# Mutating an antibody Fv against Mis18-alpha

The target was the Mis18 domain of protein Mis18-alpha from Otolemur garnettii.

Target sequence (residues unprefixed): PLVFLCSGCRRPLGDSLSWVTNQEDTNCILLRSVSCNVSVDKEQKLSKREKENGCILETLYCAGCSLNLGYVYRCTPRDLDSKRDLFCLSVEAIESYIL

Starting Fv (heavy chain H: and light chain L:, each numbered sequentially): VH: EVQLVESGGGLVQPGGSLRLSCAASGFDFIIYLMNWVRQAPGKGLEWVGQILNYLEDYTTHYAESVKGRFTISRDDSKNSLYLQMNSLKTEDTAVYYCARSLTVRRGGFDYWGQGTTVTVSS VL: DIVMTQTPLSLSVTPGQPASISCKSSQSLLDSDGKTLLNWVLQKPGQSPQRLIYELSNRSSGVPDRFSGSGSGTDFTLKISRVEAEDVGVYYCMQTYDLSTFGQGTKLEIK

Modelled complex:
């Protein structure tokens, strides 16, 4: 399996057992779950992306170094229900390693 | 910065073999899919094939014109993509580019290398 | 294989004037999630190809807003609202719905 590490401090953020897909529009990987090294900012924000109109997001950051990692989908319109509670980790915020 | 650098091109006789390499740097190569695209002299672009990432079992796909003769592989520990070309024909003469994509269908190919030239001639 | 057909194959434009390039696919490129899997690639003289537009209408980073893509499931158009000298090159449409295939290319020149 792959392990996804924080590019800032190399703490493990998740692994490929939780991997759902890569997402080009947001330049990210989507995971079902993340490690305890991923903290969630509970301040909710509306997505500004046209394709995500109606999505409410919470920002993710690394608990070890505060690097912005991306966001998690909390509320989604019906046509985006499959994304609800998925974690979007920016490909620029991670480094991947094969175990 | 993202870089893709092809190498291994050269002159080869019909029926011969040649192996191309593409060295990647500046991005997390392991999660990206990789493509080969070629351009015959004075002609347009032709997709040659792709290799998916580790999460998708390195699955490969090929254009019909090269199926059975060309093999795409990658070595994630070396951030390298390869194209093994066997049973070469004069119509395989082209500049060969590597290009990356994040998904199979979405986003097209967002970065391309500079190309390496293969000439198949007797 | 999905066949991509471009017209015109060559286009000569006075600077400052608009340009339009058509691309037609042999089958619909509309994916089940509502995305249209049609991309545009530009190859400037002596250079490698570069992504111009992806998924019908999204401009790549650094691409000026005078470039726009539009279309339906099989008929697509790339428009340049005011052609500039740096826009010369060959424009290819590319589908990624089933493997990948390119149109023949449209050479844009300044007259």
């Amino acid at each position: 399996p792959l392990v996804f590490l924080c590019s800032g401090c190399r703490r493990p953020l998740g692994d490929s057992l939780s991997w759902v897909t890569n997402q080009e529009d947001t330049n990210c990987i989507l995971l079902r779950s993340v490690s305890c090294n991923v903290s969630v900012d509970k301040e909710q924000k509306l997505s500004k992306r046209e394709k995500e109109n109606g999505c409410i997001l919470e920002t993710l950051y690394c608990a070890g170094c505060s690097l912005n990692l991306g966001y998690v989908y909390r509320c989604t319109p019906r046509d985006l229900d499959s994304k609800r509670d998925l974690f979007c980790l920016s490909v620029e915020a991670i480094e991947s390693y094969i175990l | 910065e993202v870089q893709l650098v092809e190498s291994g091109g050269g002159l080869v006789q019909p029926g011969g073999s040649l192996r191309l390499s593409c060295a990647a740097s500046g991005f997390d190569f392991i999660i990206y899919l990789m493509n080969w695209v070629r351009q015959a002299p004075g002609k347009g672009l032709e997709w040659v094939g792709q290799i998916l990432n580790y999460l998708e079992d390195y699955t490969t796909h090929y254009a019909e014109s090269v199926k059975g003769r060309f093999t795409i592989s990658r070595d994630d520990s070396k951030n390298s993509l390869y194209l093994q070309m066997n049973s070469l024909k004069t119509e395989d003469t082209a500049v060969y580019y590597c290009a990356r994509s994040l998904t199979v269908r979405r986003g097209g190919f967002d970065y391309w290398g500079q190309g390496t030239t293969v000439t198949v001639s007797s | 294989d999905i066949v991509m057909t471009q017209t015109p194959l060559s286009l000569s434009v006075t600077p400052g004037q608009p340009a339009s390039i058509s691309c037609k696919s042999s089958q619909s490129l509309l994916d089940s999630d509502g995305k249209t899997l049609l991309n545009w690639v530009l190859q400037k003289p002596g250079q490698s190809p570069q992504r111009l537009i992806y998924e019908l209408s999204n401009r790549s980073s650094g691409v000026p807003d005078r470039f726009s893509g539009s279309g339906s499931g099989t008929d697509f158009t790339l428009k340049i609202s005011r052609v500039e000298a740096e826009d010369v090159g060959v424009y290819y449409c590319m589908q990624t719905y089933d493997l990948s295939t390119f149109g023949q290319g449209t050479k844009l020149e300044i007259k």

All structures and binding effects were predicted by computer, not measured.

## Mutant 1

The variant with glutamine in place of both H:Leu33 and H:Ser101, and alanine in place of L:Leu56, lost much of its predicted affinity. None of the original residues touched the target consistently, yet the mutant had no reliable binding mode. The lost side chains may have supported the loops.

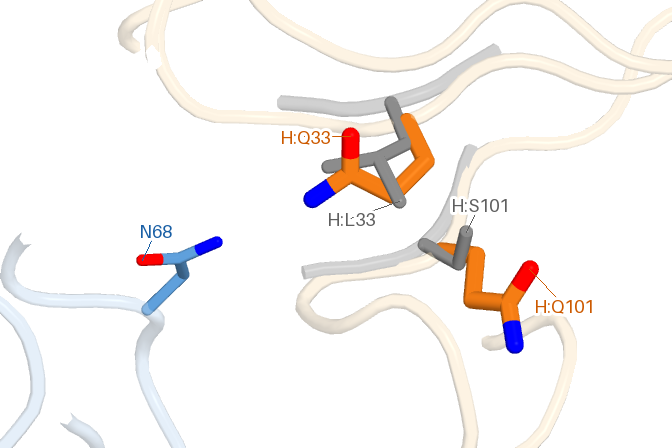
Glutamines at H:33 and H:101 near target Asn68, with the old binder overlaid on the new pose (old side chains gray, new orange, target blue). Dashes in these pictures mark polar contacts in a single prediction; only those that persist from model to model count as bonds in the text.

## Mutant 2

With threonine in place of H:Asp28 and phenylalanine in place of both H:Gly107 and L:Gly34, predicted binding was far worse than that of the starting design. H:Asp28 had lain against target Glu95 and hydrogen-bonded to the side chain and backbone of Ser96. No dependable complex emerged, perhaps through loss of those bonds or crowding by the new rings.

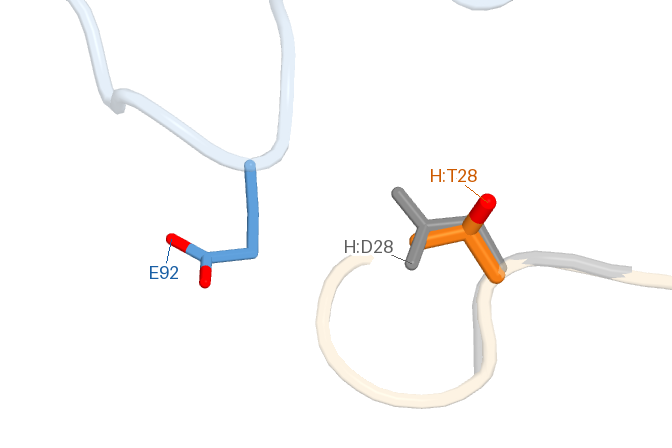
Threonine at H:28 near target Glu92, with the old binder overlaid on the new pose.

## Mutant 3

Glutamine in place of H:Leu102, with tyrosine in place of L:Glu55, was predicted to impair binding severely. The CDR-H3 leucine had nestled among target Asn22, Glu24, Asn27 and Val91, while L:Glu55 had only grazed Glu24. The mutant's placement was uncertain, and neither mutation could be blamed alone.

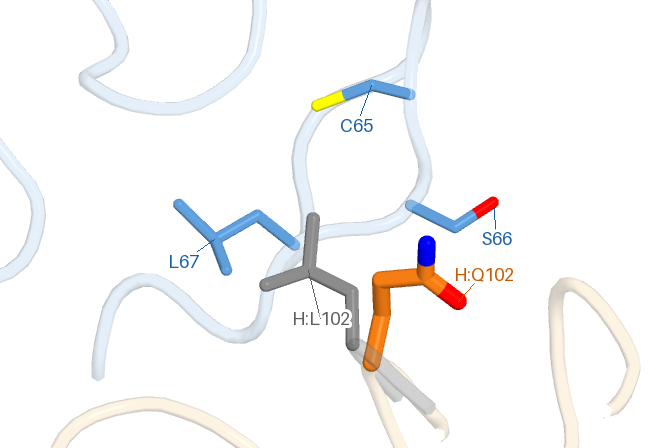
Glutamine at H:102 near target Cys65, Ser66 and Leu67, with the old binder overlaid on the new pose.

## Mutant 4

The variant with only threonine in place of H:Leu102 lost much of its predicted affinity. It found no convincing position on the target. Threonine could in principle keep leucine's backbone hydrogen bond to Asn22, so its shorter, polar, beta-branched side chain was the likely problem.

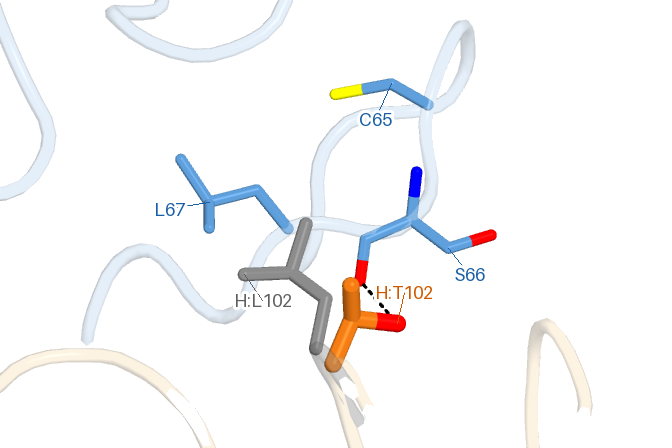
Threonine at H:102 near target Cys65, Ser66 and Leu67, with the old binder overlaid on the new pose.

## Mutant 5

With valine in place of H:Thr103, predicted binding was better than that of the starting design. Threonine had touched only target Asn22, whereas valine also reached Gln23 and Glu24, suggesting that a methyl suited this stretch better than a hydroxyl. L:Tyr54 gained contact with Glu24 as H:Leu102 lost it, and H:Ile31 lost its backbone hydrogen bond to Asn22. The valine was carried forward.

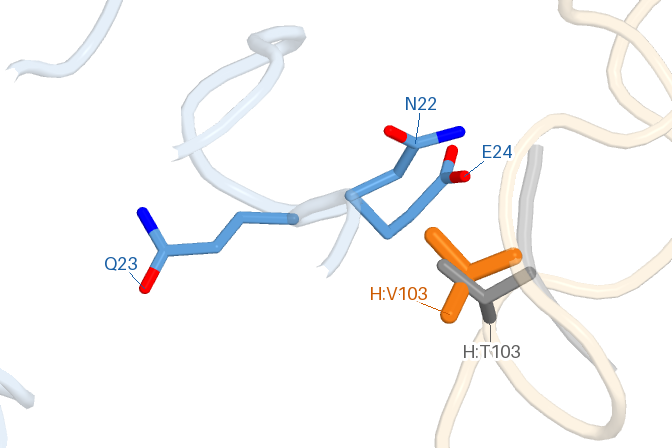
Valine at H:103 with target Asn22, Gln23 and Glu24.

## Mutant 6

Asparagine in place of H:Glu56, lysine in place of H:Arg105 and glycine in place of L:Leu99 were together predicted to improve binding. Position H:56 brushed target Trp19 before and after, and the others made no lasting contact, so the contacts did not explain the gain. All three were kept.

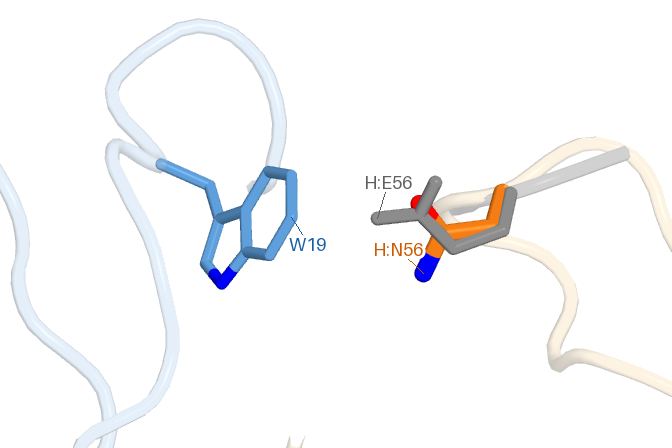
Asparagine at H:56 with target Trp19.

## Mutant 7

The variant with glutamate in place of L:Asn58 kept about the same predicted affinity. A hydrogen bond to target Lys51 became a salt bridge, but the new carboxylate also sat near Asp25. Attraction and repulsion may have cancelled, and the mutation was not adopted.

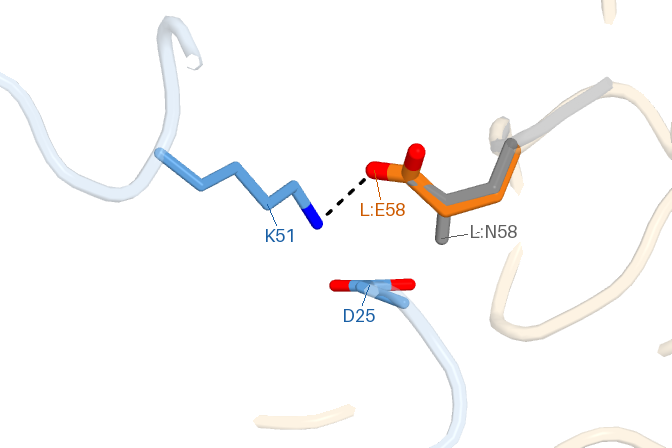
Glutamate at L:58 with target Asp25 and Lys51.

## Mutant 8

With serine in place of H:Tyr32 and aspartate in place of both H:Gly107 and L:Tyr54, predicted binding was far worse than that of the best design so far. L:Tyr54 had rested on target Glu24 and hydrogen-bonded to Asp25, while the others made only glancing contacts. No reliable complex formed, plausibly because the new aspartates repelled this acidic loop.

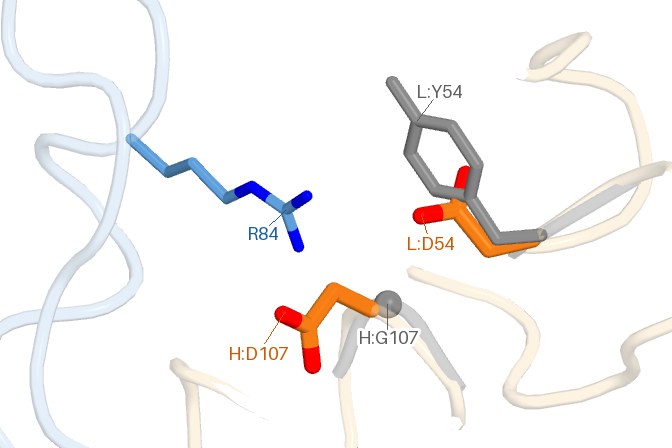
Aspartates at L:54 and H:107 near target Arg84, with the old binder overlaid on the new pose.

## Mutant 9

Asparagine in place of H:Leu55, with tyrosine in place of H:Val103, was predicted to weaken binding greatly. The leucine had lain against target Leu2 and Trp19, and the valine along Asn22 to Glu24. Either an amide on the hydrophobic patch or a bulky ring in valine's space could explain the unresolved binding mode.

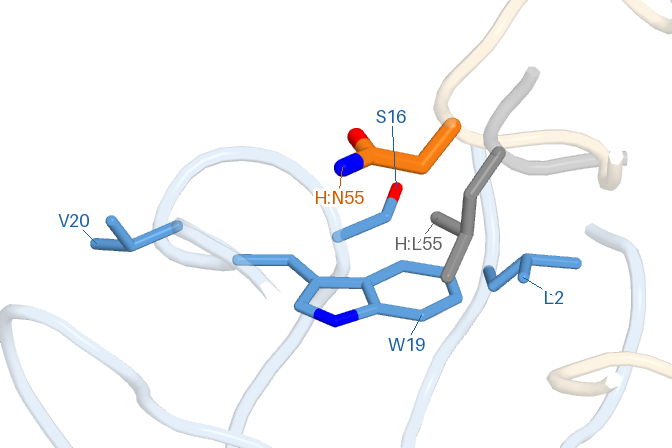
Asparagine at H:55 with target Leu2, Ser16, Trp19 and Val20.

## Mutant 10

The variant with threonine in place of H:Leu102, now beside H:Val103, again lost much of its predicted affinity. Leucine's contacts with target Asn22, Asn27 and Val91 gave way to an uncertain placement. The intervening gains had apparently not made it dispensable.

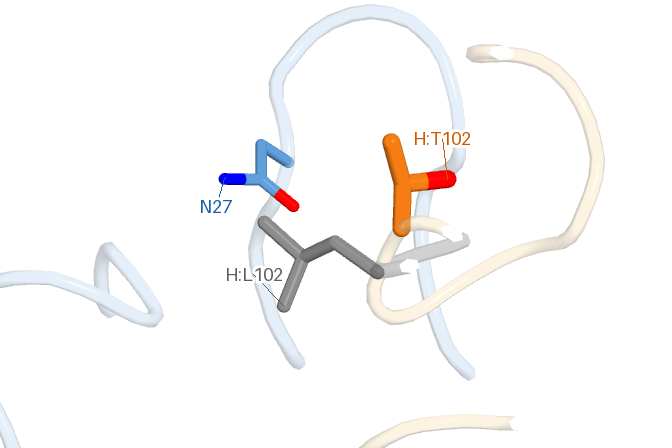
Threonine at H:102 near target Asn27, with the old binder overlaid on the new pose.

## Mutant 11

With tryptophan in place of H:Tyr32 and tyrosine in place of H:Leu102, predicted binding was far worse than that of the best design so far. Both original residues had met target Asn27 and Val91, H:Tyr32 only lightly. Enlarging both may have overfilled that space, and no trustworthy fit was found.

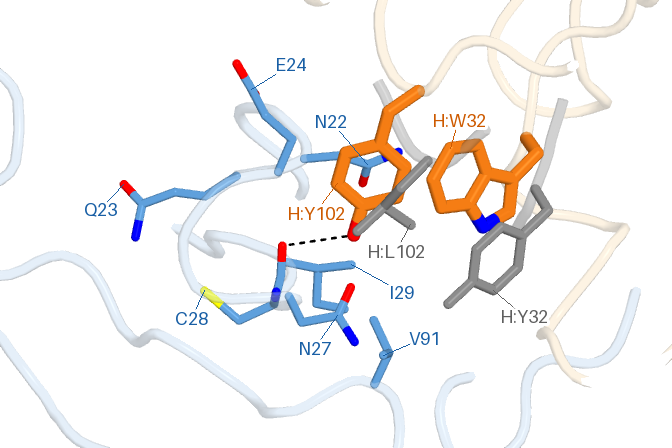
Tyrosine at H:102 and tryptophan at H:32 with target residues including Asn22, Asn27 and Val91.

## Mutant 12

Serine in place of H:Asp110, with aspartate in place of L:Ser60, was predicted to improve binding slightly. H:Asp110 had held a negative charge near target Glu24, which the neutral serine merely skimmed. Position L:60 had no steady contact either way. Relief of repulsion was a plausible cause, though not isolated, and both mutations were kept.

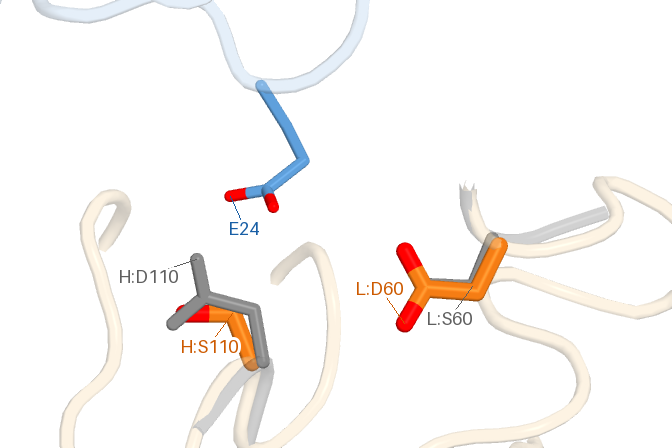
Serine at H:110 and aspartate at L:60 with target Glu24.

## Mutant 13

The variant with leucine in place of H:Asp28, phenylalanine in place of H:Tyr32 and threonine in place of H:Leu102 lost much of its predicted affinity. It could not be placed with confidence. Leucine could not reproduce aspartate's hydrogen bonds to target Ser96, but threonine at H:102 had already been damaging alone, which obscured the other effects.

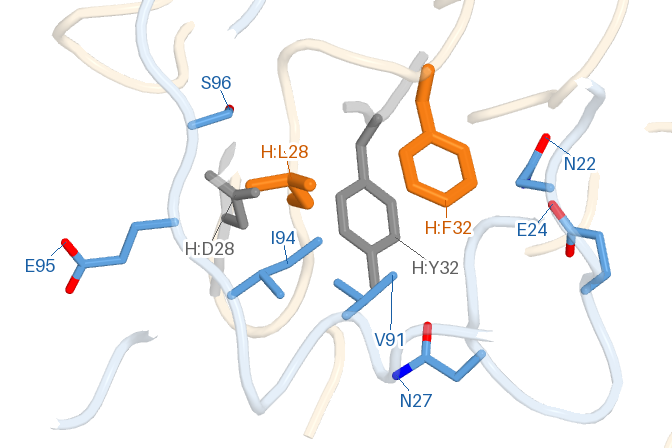
Leucine at H:28 and phenylalanine at H:32 with target residues including Asn27, Val91, Glu95 and Ser96.

## Mutant 14

With threonine back in place of H:Val103, predicted binding was far worse than that of the best design so far. Its contact shrank to target Asn22, L:Tyr54 left Glu24, and L:Asn58 lost its hydrogen bond to Lys51. Gains elsewhere, including the restored bond from H:Ile31 to Asn22, evidently did not compensate. Valine may also have helped seat the light chain.

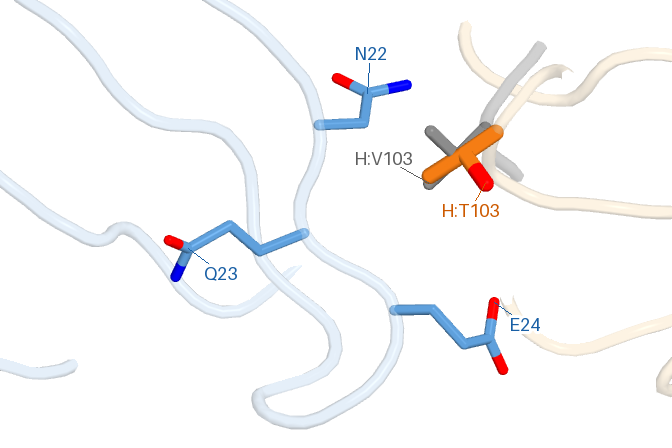
Threonine at H:103 with target Asn22, Gln23 and Glu24.

## Mutant 15

Serine in place of H:Val103, with aspartate in place of L:Asn58, was predicted to impair binding. Serine only grazed target Glu24, and L:Tyr54 again lost its contact there. The aspartate formed a salt bridge with Lys51, and H:Ile31 and H:Leu102 gained backbone hydrogen bonds, but these seemed not to repay the lost packing.

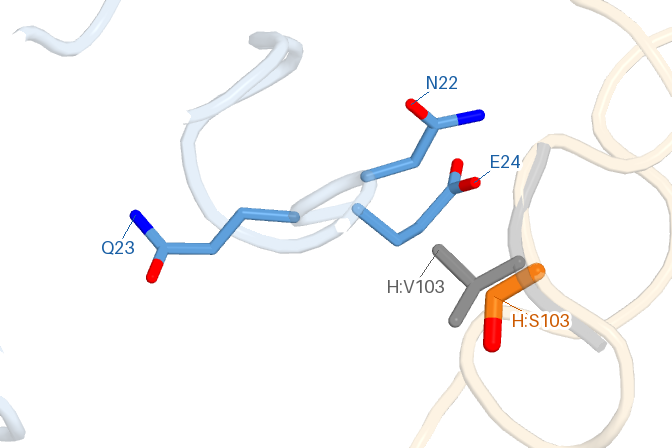
Serine at H:103 with target Asn22, Gln23 and Glu24.

## Mutant 16

The variant with tryptophan in place of H:Ile31, leucine in place of H:Tyr54 and phenylalanine in place of H:Tyr58 lost much of its predicted affinity. H:Ile31 had touched target Val91, H:Tyr54 had covered Pro1, Leu2 and Ile98, and H:Tyr58 had brushed Ile98. No clear binding mode remained, with crowding by tryptophan one possible cause.

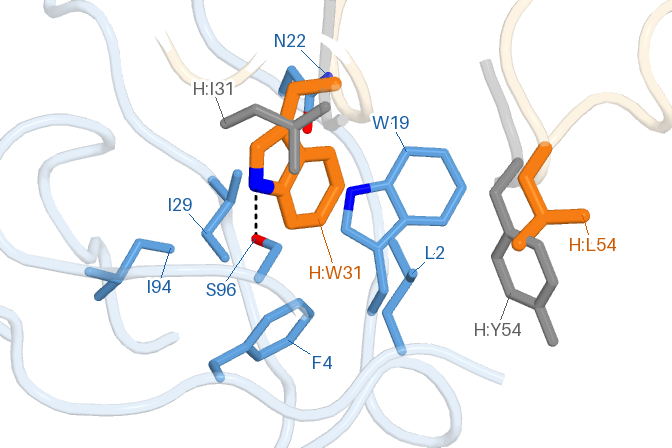
Tryptophan at H:31 and leucine at H:54 with target residues including Leu2, Phe4, Trp19 and Ile94.

## Mutant 17

With asparagine in place of H:Tyr54 and methionine in place of H:Leu55, predicted binding was on par with that of the best design so far. Asparagine retained only target Leu2, while methionine kept Leu2 and Trp19 and added Ser16. H:Ile31 also regained its bond to Asn22. The gains may have offset the missing ring, and neither mutation was kept.

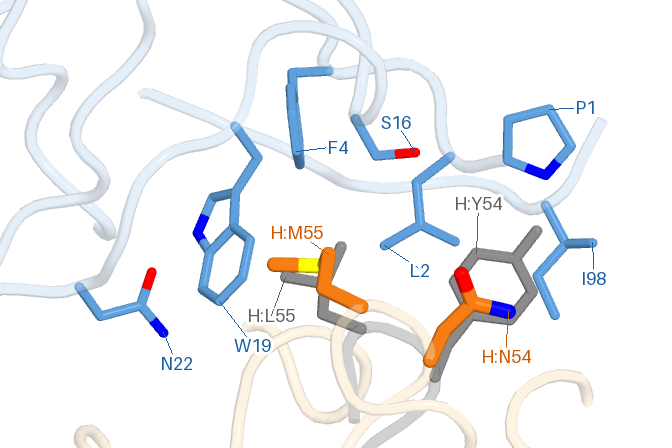
Asparagine at H:54 and methionine at H:55 with target residues including Pro1, Leu2, Ser16, Trp19 and Ile98.

## Mutant 18

Histidine in place of L:Tyr54 was predicted to weaken binding. This framework position traded contact with target Glu24 for a hydrogen bond to Asp25. The larger ring's packing was apparently worth more, and tyrosine stayed.

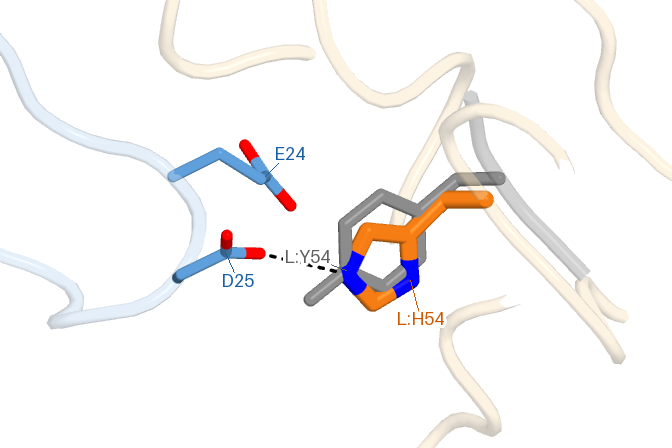
Histidine at L:54 with target Glu24 and Asp25.

## Mutant 19

The variant with threonine in place of H:Leu52 gained a little predicted affinity. Neither residue had a persistent target contact, but H:Leu102 recovered its contact with Glu24, suggesting an indirect adjustment of the loops. The mutation was kept.

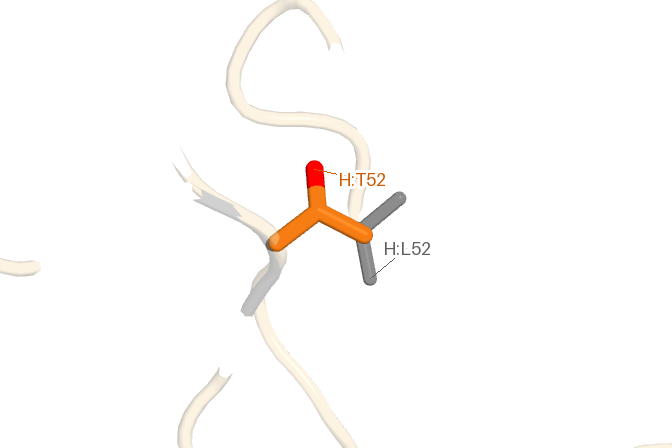
Threonine at H:52, with no target residue near enough to draw.

## The final design

Mutant 19 was the best overall, with a confidently modelled interface and far better predicted binding than the start. It carried H:Thr52, H:Asn56, H:Val103, H:Lys105, H:Ser110, L:Asp60 and L:Gly99.

Final sequence: VH: EVQLVESGGGLVQPGGSLRLSCAASGFDFIIYLMNWVRQAPGKGLEWVGQITNYLNDYTTHYAESVKGRFTISRDDSKNSLYLQMNSLKTEDTAVYYCARSLVVKRGGFSYWGQGTTVTVSS VL: DIVMTQTPLSLSVTPGQPASISCKSSQSLLDSDGKTLLNWVLQKPGQSPQRLIYELSNRDSGVPDRFSGSGSGTDFTLKISRVEAEDVGVYYCMQTYDGSTFGQGTKLEIK

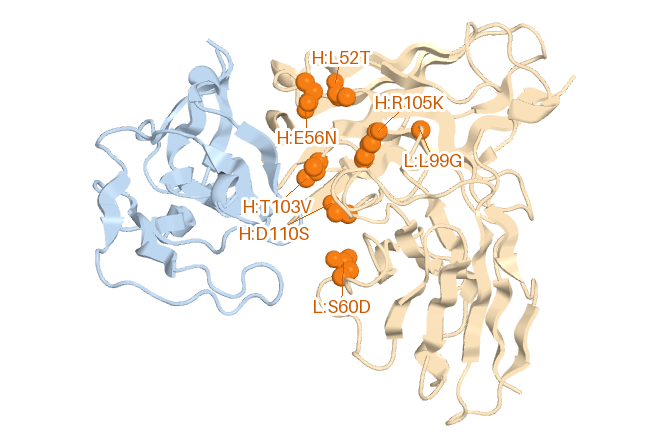
The final complex, with the target pale blue, the binder pale orange and the side chains changed from the start as orange spheres.

## What this target wanted from a binder

The predictions most clearly favored aliphatic side chains in CDR-H3: leucine at H:102 among target Asn22, Glu24, Asn27 and Val91, and valine at H:103 along Asn22 to Glu24. Threonine alone was disfavored at both, and every mutant with another polar or aromatic residue there also fared worse.

Around target Glu24, they favored the ring of L:Tyr54 and, more tentatively, a neutral H:110, alongside the salt bridge from L:Arg51, which was never varied. Asparagine at L:58 sufficed for Lys51, and glutamate added no predicted benefit.

The favored designs also kept H:Asp28 hydrogen-bonded to Ser96, H:Ile31 on Val91, and H:Ile30, H:Tyr54 and H:Leu55 over the hydrophobic surface around Leu2. None was tested alone, and asparagine at H:54 paired with methionine at H:55 was tolerated.

Overall, the predictions argued against adding negative charge near Glu24 and Asp25, adding bulk near Val91, and trading close packing for extra hydrogen bonds.